# Shaping a minibinder for a bacterial MIP18-like protein

A loop glutamate, flanked by a proline and a leucine, marks the binding site on this bacterial MIP18 family-like domain-containing protein. Its partner here is a helical minibinder of 89 residues.

Target: MEERTKEQIWELLRKVHDPELGVNIVDLGLVYDLNWKDEHITVEMTLTTTGCPMHDMIAGGVRHVLLGELGFTSVDVNVVWEPAWQPAMMSEEAKEFLGYC

Starting binder: SLRRIHRRFPRLSHDPRAELLLMKSLRIVRIARRHGTSIDYVEARRMRAIVSRYSSPAMRLLRRLAEAIAAARSADDAIERMMRVLERQ

Computed backbone of the complex, before any changes:
């Protein structure tokens, strides 16, 4: 039985929120890529601005929700700044919640 | 109105996070106006507290807008107060 799927990983990531905005990082469009093999996963993601005081909290949240789940024993969080985050990357639900649409 | 505040703020700030916090703050006013209710002052004060943790010029401007919302008597009063803040920039 397959113990992990892309959908299961995405659902775990939706538990990580930006506490100031009240929106999960998947709906904010912060997660750019997922790469996993065996018990290792790398999450490529960004933040809404450089020097965001939430940087370590959000990255730590990603490690927390994945480590020990779905057989993962190693989690790398790779914060990138290209492409730069923009509001268009948010889901329609997040845009509505924040008043973009 | 609220649309004018949104458009003018990004040109003044150039800070995407400040823009997100602005939109969340403006939502407080939109809800009050849509429902014909008073402003949710608990949430307005929470947003002011969040913004006050930052010190950039964009966040200082946003703090003044959040203060305008928290001090307003109604949604329309909040909009008027916020427009006055932006006019002094």
């Amino acid at each position: 039985m397959e113990e992990r799927t892309k959908e299961q990983i995405w659902e775990l990531l939706r538990k990580v929120h930006d506490p100031e905005l009240g929106v999960n990082i998947v709906d904010l469009g912060l997660v750019y890529d997922l790469n996993w093999k065996d018990e290792h996963i790398t999450v490529e993601m960004t933040l809404t601005t450089t020097g965001c005081p939430m940087h370590d909290m959000i990255a730590g949240g990603v490690r927390h929700v994945l480590l020990g789940e779905l057989g993962f024993t190693s989690v790398d969080v790779n914060v990138v700044w290209e492409p730069a985050w923009q509001p268009a990357m948010m889901s329609e639900e997040a845009k509505e919640f924040l008043g973009y649409c | 109105s609220l649309r004018r505040i949104h458009r003018r703020f990004p040109r003044l700030s150039h800070d995407p996070r400040a823009e997100l916090l602005l939109m969340k703050s403006l939502r407080i006013v939109r809800i009050a106006r849509r429902h014909g209710t008073s402003i949710d002052y608990v949430e307005a004060r929470r947003m002011r507290a969040i913004v006050s943790r930052y010190s950039s010029p964009a966040m200082r401007l946003l703090r003044r807008l959040a203060e305008a919302i928290a001090a307003a008597r109604s949604a329309d009063d909040a909009i008027e107060r916020m427009m006055r803040v932006l006019e002094r920039q």

All structures, and the interface effects judged from them, are computed rather than measured. Each round changes the parent, meaning the best binder so far. Residues are the binder's unless labelled as the target's.

## Round 1

Q: In helix 2, Arg17 forms salt bridges with target Asp18 and Glu20 and hydrogen-bonds to target Thr48. Leu21 meets target Leu21, and Arg30 grazes target Leu98 and Gly99. What do p.Arg17Lys, p.Leu21Gly and p.Arg30Lys do together?

A: Predicted affinity decreases sharply, and no reliable complex emerges. Lysine may not reproduce arginine's branched bonding, and glycine may loosen the helix, but the causes cannot be separated.

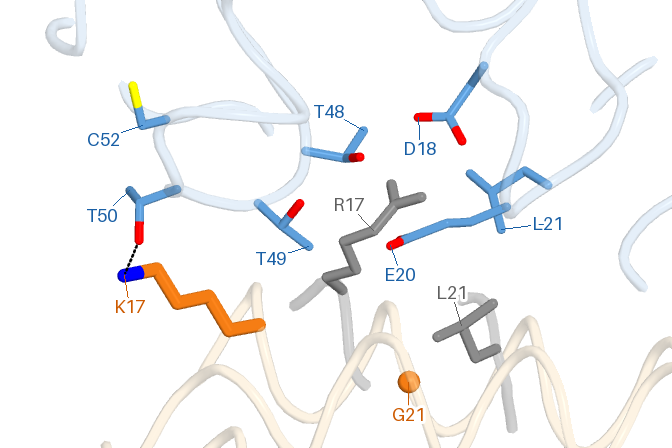
Changes p.Arg17Lys and p.Leu21Gly near target Asp18, Glu20, Leu21 and Thr48, with old side chains gray, new ones orange and target residues blue. These views use one predicted model apiece and draw its polar contacts as dashes; the description keeps to bonds found in a majority of the models.

## Round 2

Q: His6, in helix 1, only brushes target Tyr100. How does p.His6Val fare?

A: It ranks about level, so the parent stays. Valine makes no lasting contact, and Glu19 stops resting against target Tyr100. The histidine seems to contribute little.

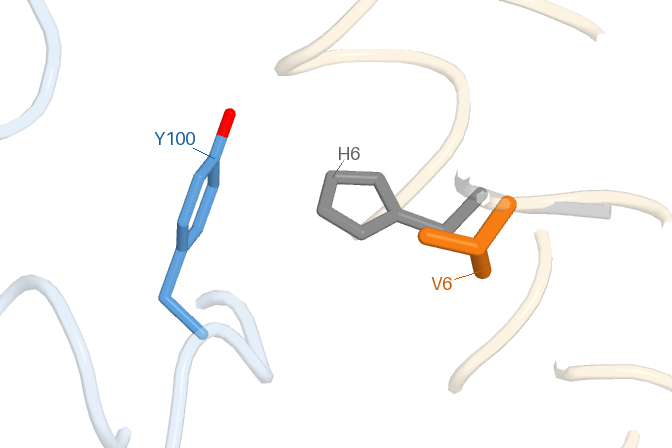
Change p.His6Val near target Tyr100.

## Round 3

Q: Ile28, in helix 2, has no steady contact with the target. What follows from p.Ile28Thr?

A: Predicted affinity increases, and this design becomes the parent. Threonine also stays clear of the target. However, Met23 gains target Leu98, and Lys24 trades target Glu20 for Phe97 and Leu98, while Arg17 leaves target Cys52. The helix may settle differently against the hydrophobic patch.

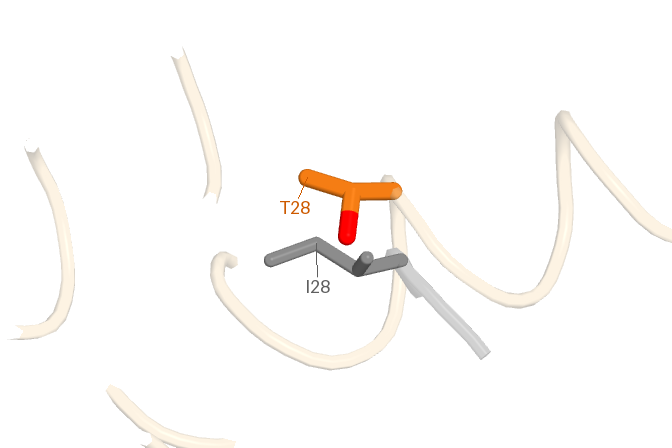
Change p.Ile28Thr, with no target residue close enough to draw.

## Round 4

Q: Met23 lies against target Leu98, Gly99 and Tyr100. Met47, in helix 3, skims target Glu20. The loop residue Tyr54 hydrogen-bonds to that glutamate and leans on it and target Pro53. What about p.Met23Ile, p.Met47Arg and p.Tyr54Leu together?

A: The design ranks far lower and cannot be placed with confidence. Leucine cannot make tyrosine's hydrogen bond, though either other change may also hurt.

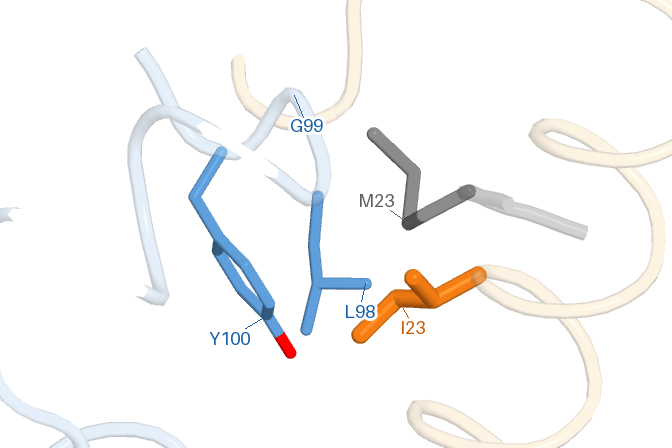
Change p.Met23Ile near target Leu98, Gly99 and Tyr100.

## Round 5

Q: In helix 2, Glu19 touches and hydrogen-bonds to target Tyr100, while Leu20 nestles among target Leu21, Thr48, Trp85, Met90 and Tyr100. Tyr54 holds target Glu20. How do p.Glu19Ala, p.Leu20Ile and p.Tyr54Ile fare together?

A: The predicted effect is strongly negative, leaving the binding mode uncertain. Isoleucine's earlier branch may fit the pocket poorly, but the other changes remove hydrogen-bonding groups, so blame cannot be assigned.

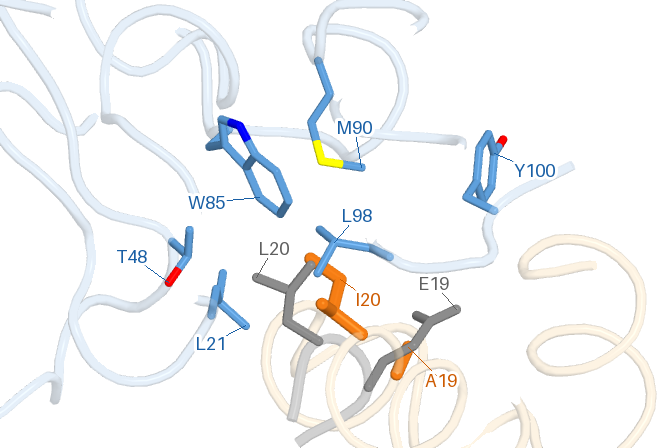
Changes p.Leu20Ile and p.Glu19Ala near target Leu21, Trp85, Met90 and Tyr100.

## Round 6

Q: Lys24, in helix 2, lies across target Leu21, Phe97 and Leu98. What does p.Lys24Glu do?

A: Predicted affinity decreases steeply, with no trustworthy placement. Glutamate offers less hydrocarbon to this patch and may be repelled by nearby target Glu20.

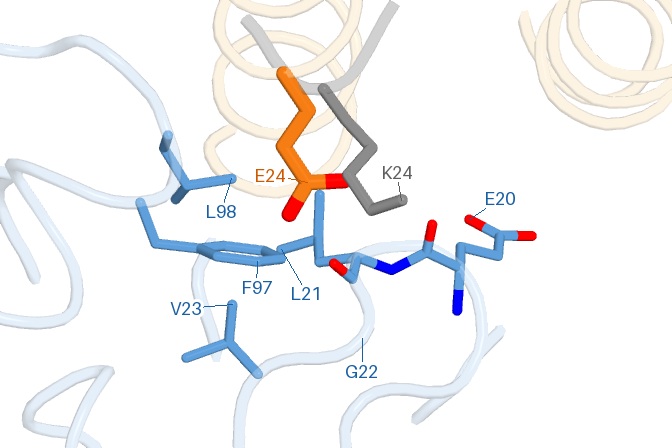
Change p.Lys24Glu, laid onto the parent's pose, near target Glu20, Leu21, Phe97 and Leu98.

## Round 7

Q: Asp15, in the loop before helix 2, makes no lasting target contact. What is the effect of p.Asp15His?

A: It ranks lower. Histidine reaches target Thr49, but Met23 loses target Leu98. Aspartate often caps a helix's start, so some local stability may be lost.

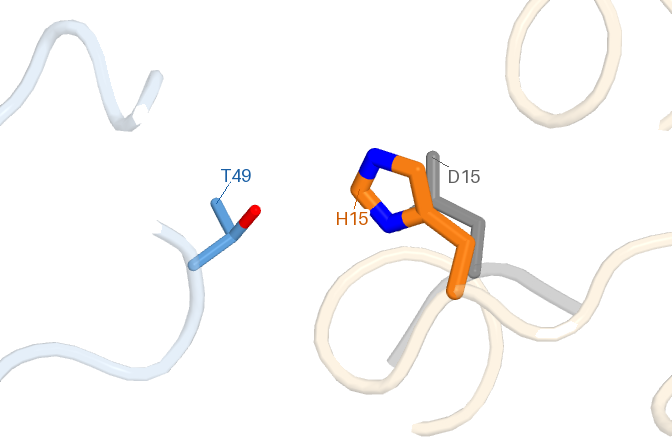
Change p.Asp15His near target Thr49.

## Round 8

Q: Tyr54 hydrogen-bonds to target Glu20 and rests against it and target Pro53. How does p.Tyr54Phe compare?

A: It ranks far lower, without a dependable complex. Only the hydroxyl is removed, which suggests that its bond to the glutamate matters greatly.

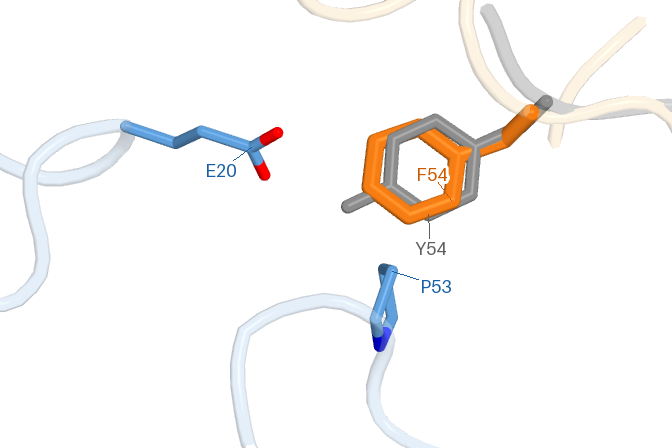
Change p.Tyr54Phe, laid onto the parent's pose, near target Glu20 and Pro53.

## Round 9

Q: Glu19 hydrogen-bonds to target Tyr100 and sits against it. What happens with p.Glu19Leu?

A: Predicted affinity is essentially unchanged, and the parent stays. Leucine still touches the tyrosine, although Leu20 loses target Thr48 and Tyr100. Nonpolar contact can apparently stand in for the hydrogen bond.

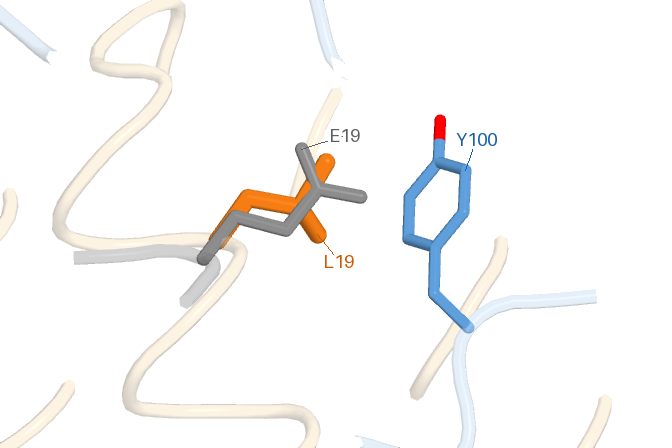
Change p.Glu19Leu near target Tyr100.

## Round 10

Q: Arg27, in helix 2, touches target Phe97 and hydrogen-bonds to its backbone. What does p.Arg27Lys do?

A: The predicted effect is neutral, so it is not kept. Lysine preserves the backbone bond, which may be what counts. Contact with target Phe97 and Leu98 thins, while Arg17 gains target Leu21.

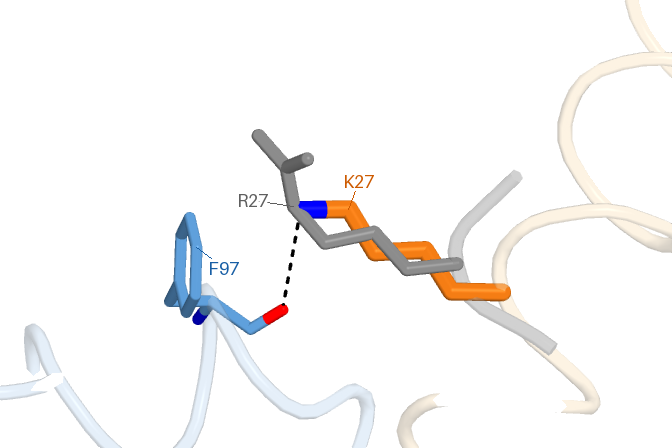
Change p.Arg27Lys near target Phe97.

## Round 11

Q: Asp15, Ile31 in helix 2 and Leu62 in helix 4 all lack steady target contacts. How do p.Asp15His, p.Ile31Leu and p.Leu62Ala fare together?

A: Predicted affinity increases greatly, and all three enter the parent. None steadily touches the target. Elsewhere, Arg30 and Arg46 gain hydrogen bonds to the backbone of target Leu98 and Glu20, respectively. Arg17 gains target Leu21, while binder Leu21 and Met23 shed contacts.

Repacking within the binder may be responsible. Since p.Asp15His alone ranks lower, the benefit presumably needs at least one of its companions.

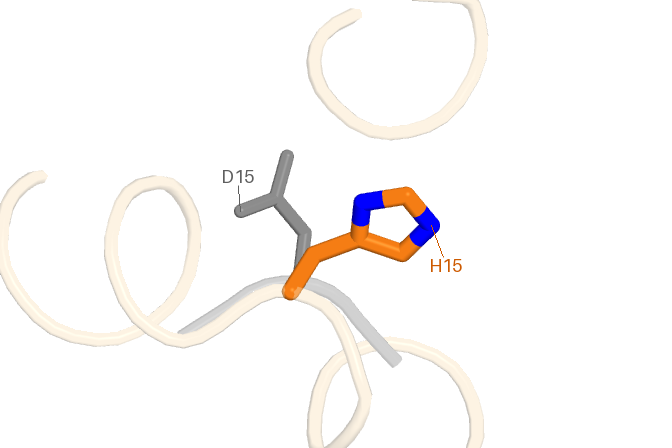
Change p.Asp15His, with no target residue close enough to draw.

## Round 12

Q: Arg88, at the end of helix 5, has no regular target contact. What about p.Arg88Ala?

A: The ranking hardly moves, and the parent stays. Alanine makes no contact either, consistent with a position outside the interface.

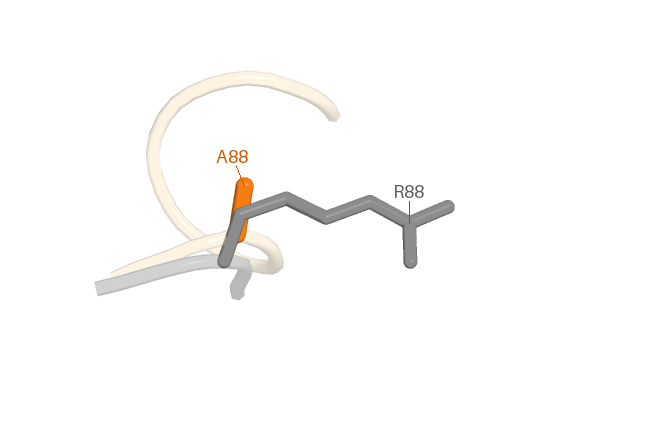
Change p.Arg88Ala, with no target residue close enough to draw.

## Round 13

Q: In this parent, Tyr54 touches and hydrogen-bonds to target Glu20. What follows from p.Tyr54Lys?

A: A large decrease in predicted affinity follows, and the placement is uncertain. Lysine could pair with glutamate, but its flexible chain probably cannot replace a rigid ring presenting a hydroxyl.

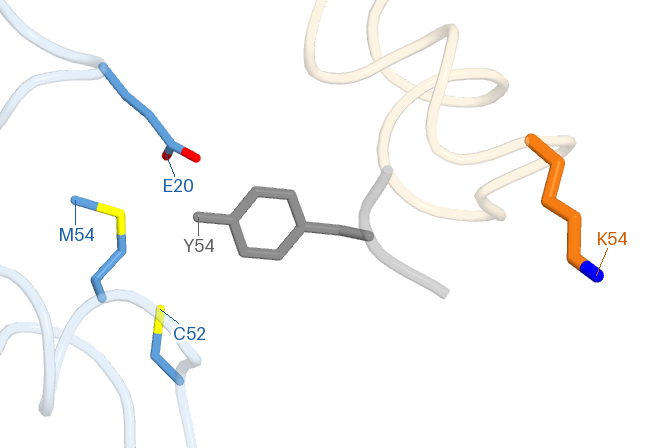
Change p.Tyr54Lys, laid onto the parent's pose, near target Glu20, Cys52 and Met54.

## Round 14

Q: Pro16 begins helix 2 and sits against target Trp85. What does p.Pro16Glu do?

A: The predicted effect is strongly negative, with no convincing complex. Proline's compact ring suits a tryptophan surface, whereas glutamate probably brings an unsatisfied charge there.

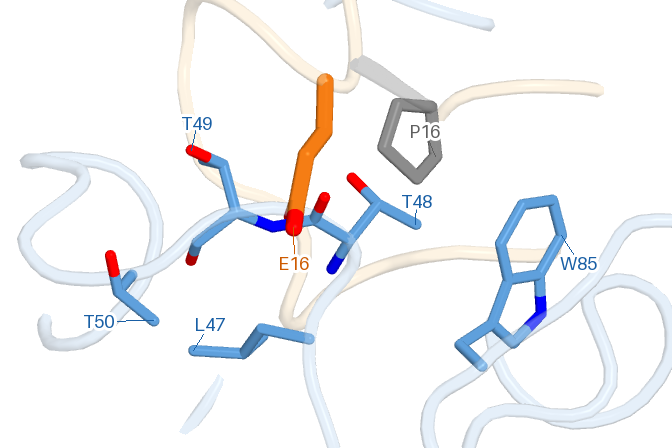
Change p.Pro16Glu, laid onto the parent's pose, near target Thr48, Thr49 and Trp85.

## Round 15

Q: Tyr54 lies against target Glu20 and donates a hydrogen bond to it. How does p.Tyr54Arg fare?

A: It ranks far lower, and its position on the target is unresolved. Arginine's charge complements glutamate, but its longer reach may not suit this spot.

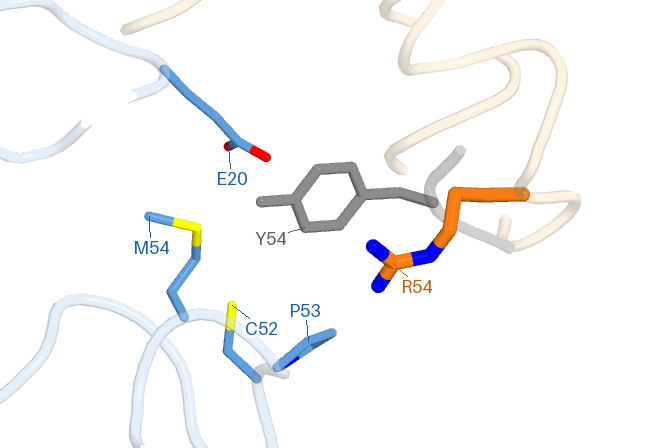
Change p.Tyr54Arg, laid onto the parent's pose, near target Glu20, Pro53 and Met54.

## Round 16

Q: Glu19 rests against target Tyr100 in this parent. What is the effect of p.Glu19Arg?

A: Predicted affinity decreases sharply. Arginine touches and hydrogen-bonds to the tyrosine, while His15 gains target Thr49 and Tyr54 gains target Pro53. However, Arg30 and Arg46 lose their bonds to the target backbone. Extra bulk or positive charge may shift this arginine-rich binder.

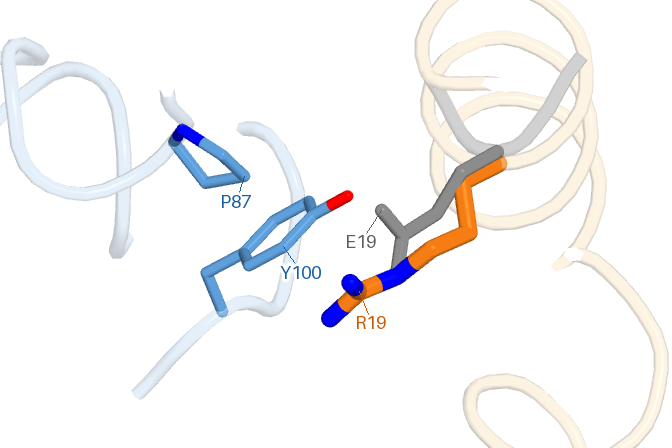
Change p.Glu19Arg near target Pro87 and Tyr100.

## Round 17

Q: Pro10, in helix 1, makes no steady target contact. What happens with p.Pro10Val?

A: The predicted effect is positive, and this design becomes the parent. Valine makes no lasting contact either, so the contacts do not explain the gain. Removing proline may steady the helix.

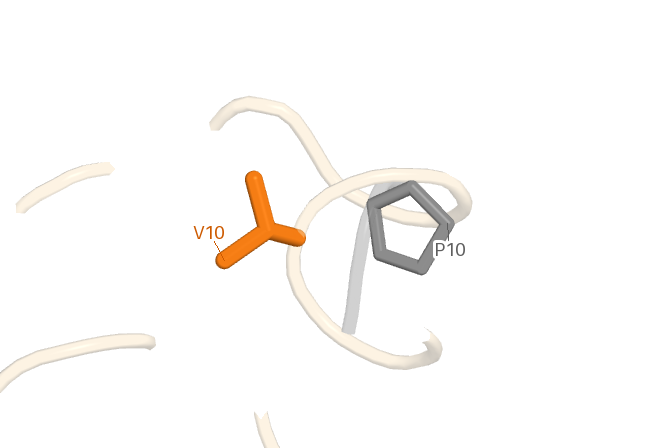
Change p.Pro10Val, with no target residue close enough to draw.

## Round 18

Q: Here Glu19 both touches and hydrogen-bonds to target Tyr100. How does p.Glu19Ser compare?

A: It ranks lower. Serine only grazes the tyrosine and is probably too short to cover it as glutamate or leucine can.

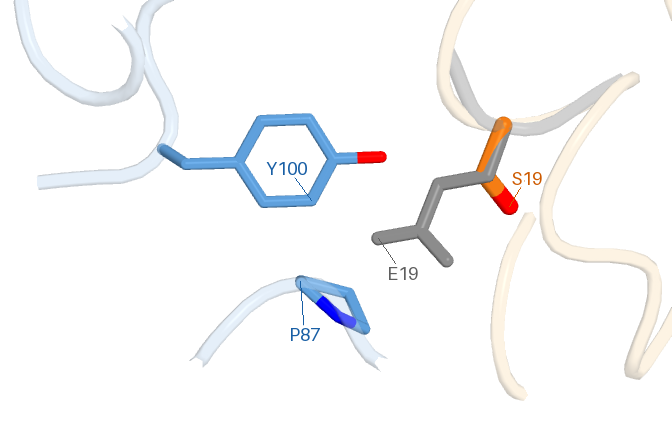
Change p.Glu19Ser near target Pro87 and Tyr100.

## Round 19

Q: Tyr54 hydrogen-bonds to target Glu20 and contacts it and target Pro53. What does p.Tyr54Arg do in this parent?

A: Predicted affinity decreases greatly. Arginine forms a salt bridge with target Glu20 and touches target Pro53, but Arg30 loses its bond to the backbone of target Leu98. Charge pairing apparently cannot replace tyrosine's fit.

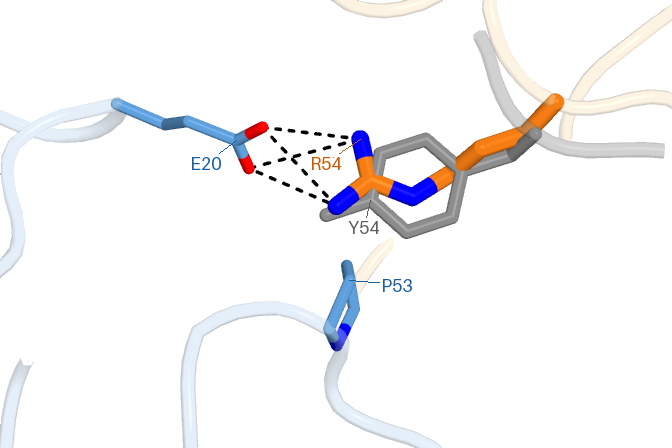
Change p.Tyr54Arg near target Glu20 and Pro53.

## What this target wants

The best design, from round 17, ranks far higher than the start and has a confidently predicted interface. It carries p.Pro10Val, p.Asp15His, p.Ile28Thr, p.Ile31Leu and p.Leu62Ala.

Final binder: SLRRIHRRFVRLSHHPRAELLLMKSLRTVRLARRHGTSIDYVEARRMRAIVSRYSSPAMRLARRLAEAIAAARSADDAIERMMRVLERQ

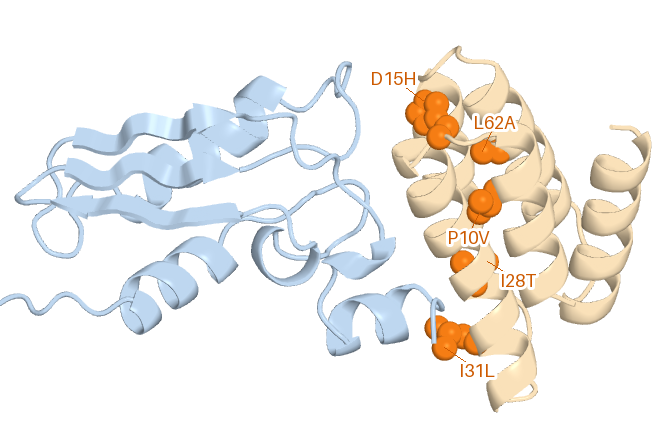
The whole final complex, with the target pale blue, the binder pale orange and side chains that differ from the start as orange spheres.

The predictions favor surrounding target Glu20 with Arg17, Ile50, Arg53 and Tyr54. Position 54 appears to need both ring and hydroxyl, since phenylalanine, lysine and arginine each rank far lower.

Along helix 2, they favor Pro16 against target Trp85, Leu20 in the neighboring hydrophobic pocket, Met23 beside target Tyr100, and Lys24 across target Leu21, Phe97 and Leu98. Arg27 and Arg30 bond to the target backbone there, and lysine also serves at position 27. Position 19 accepts glutamate or leucine. Support for Arg17, Leu20, Met23 and Arg30 comes only from contacts and combined changes, and for Ile50 and Arg53 from contacts alone.

The predicted gains all come from positions without steady target contacts. The predictions therefore favor keeping the contacting residues and adjusting the scaffold behind them, while avoiding glutamate at 16 or 24, serine or arginine at 19, and replacements for Tyr54.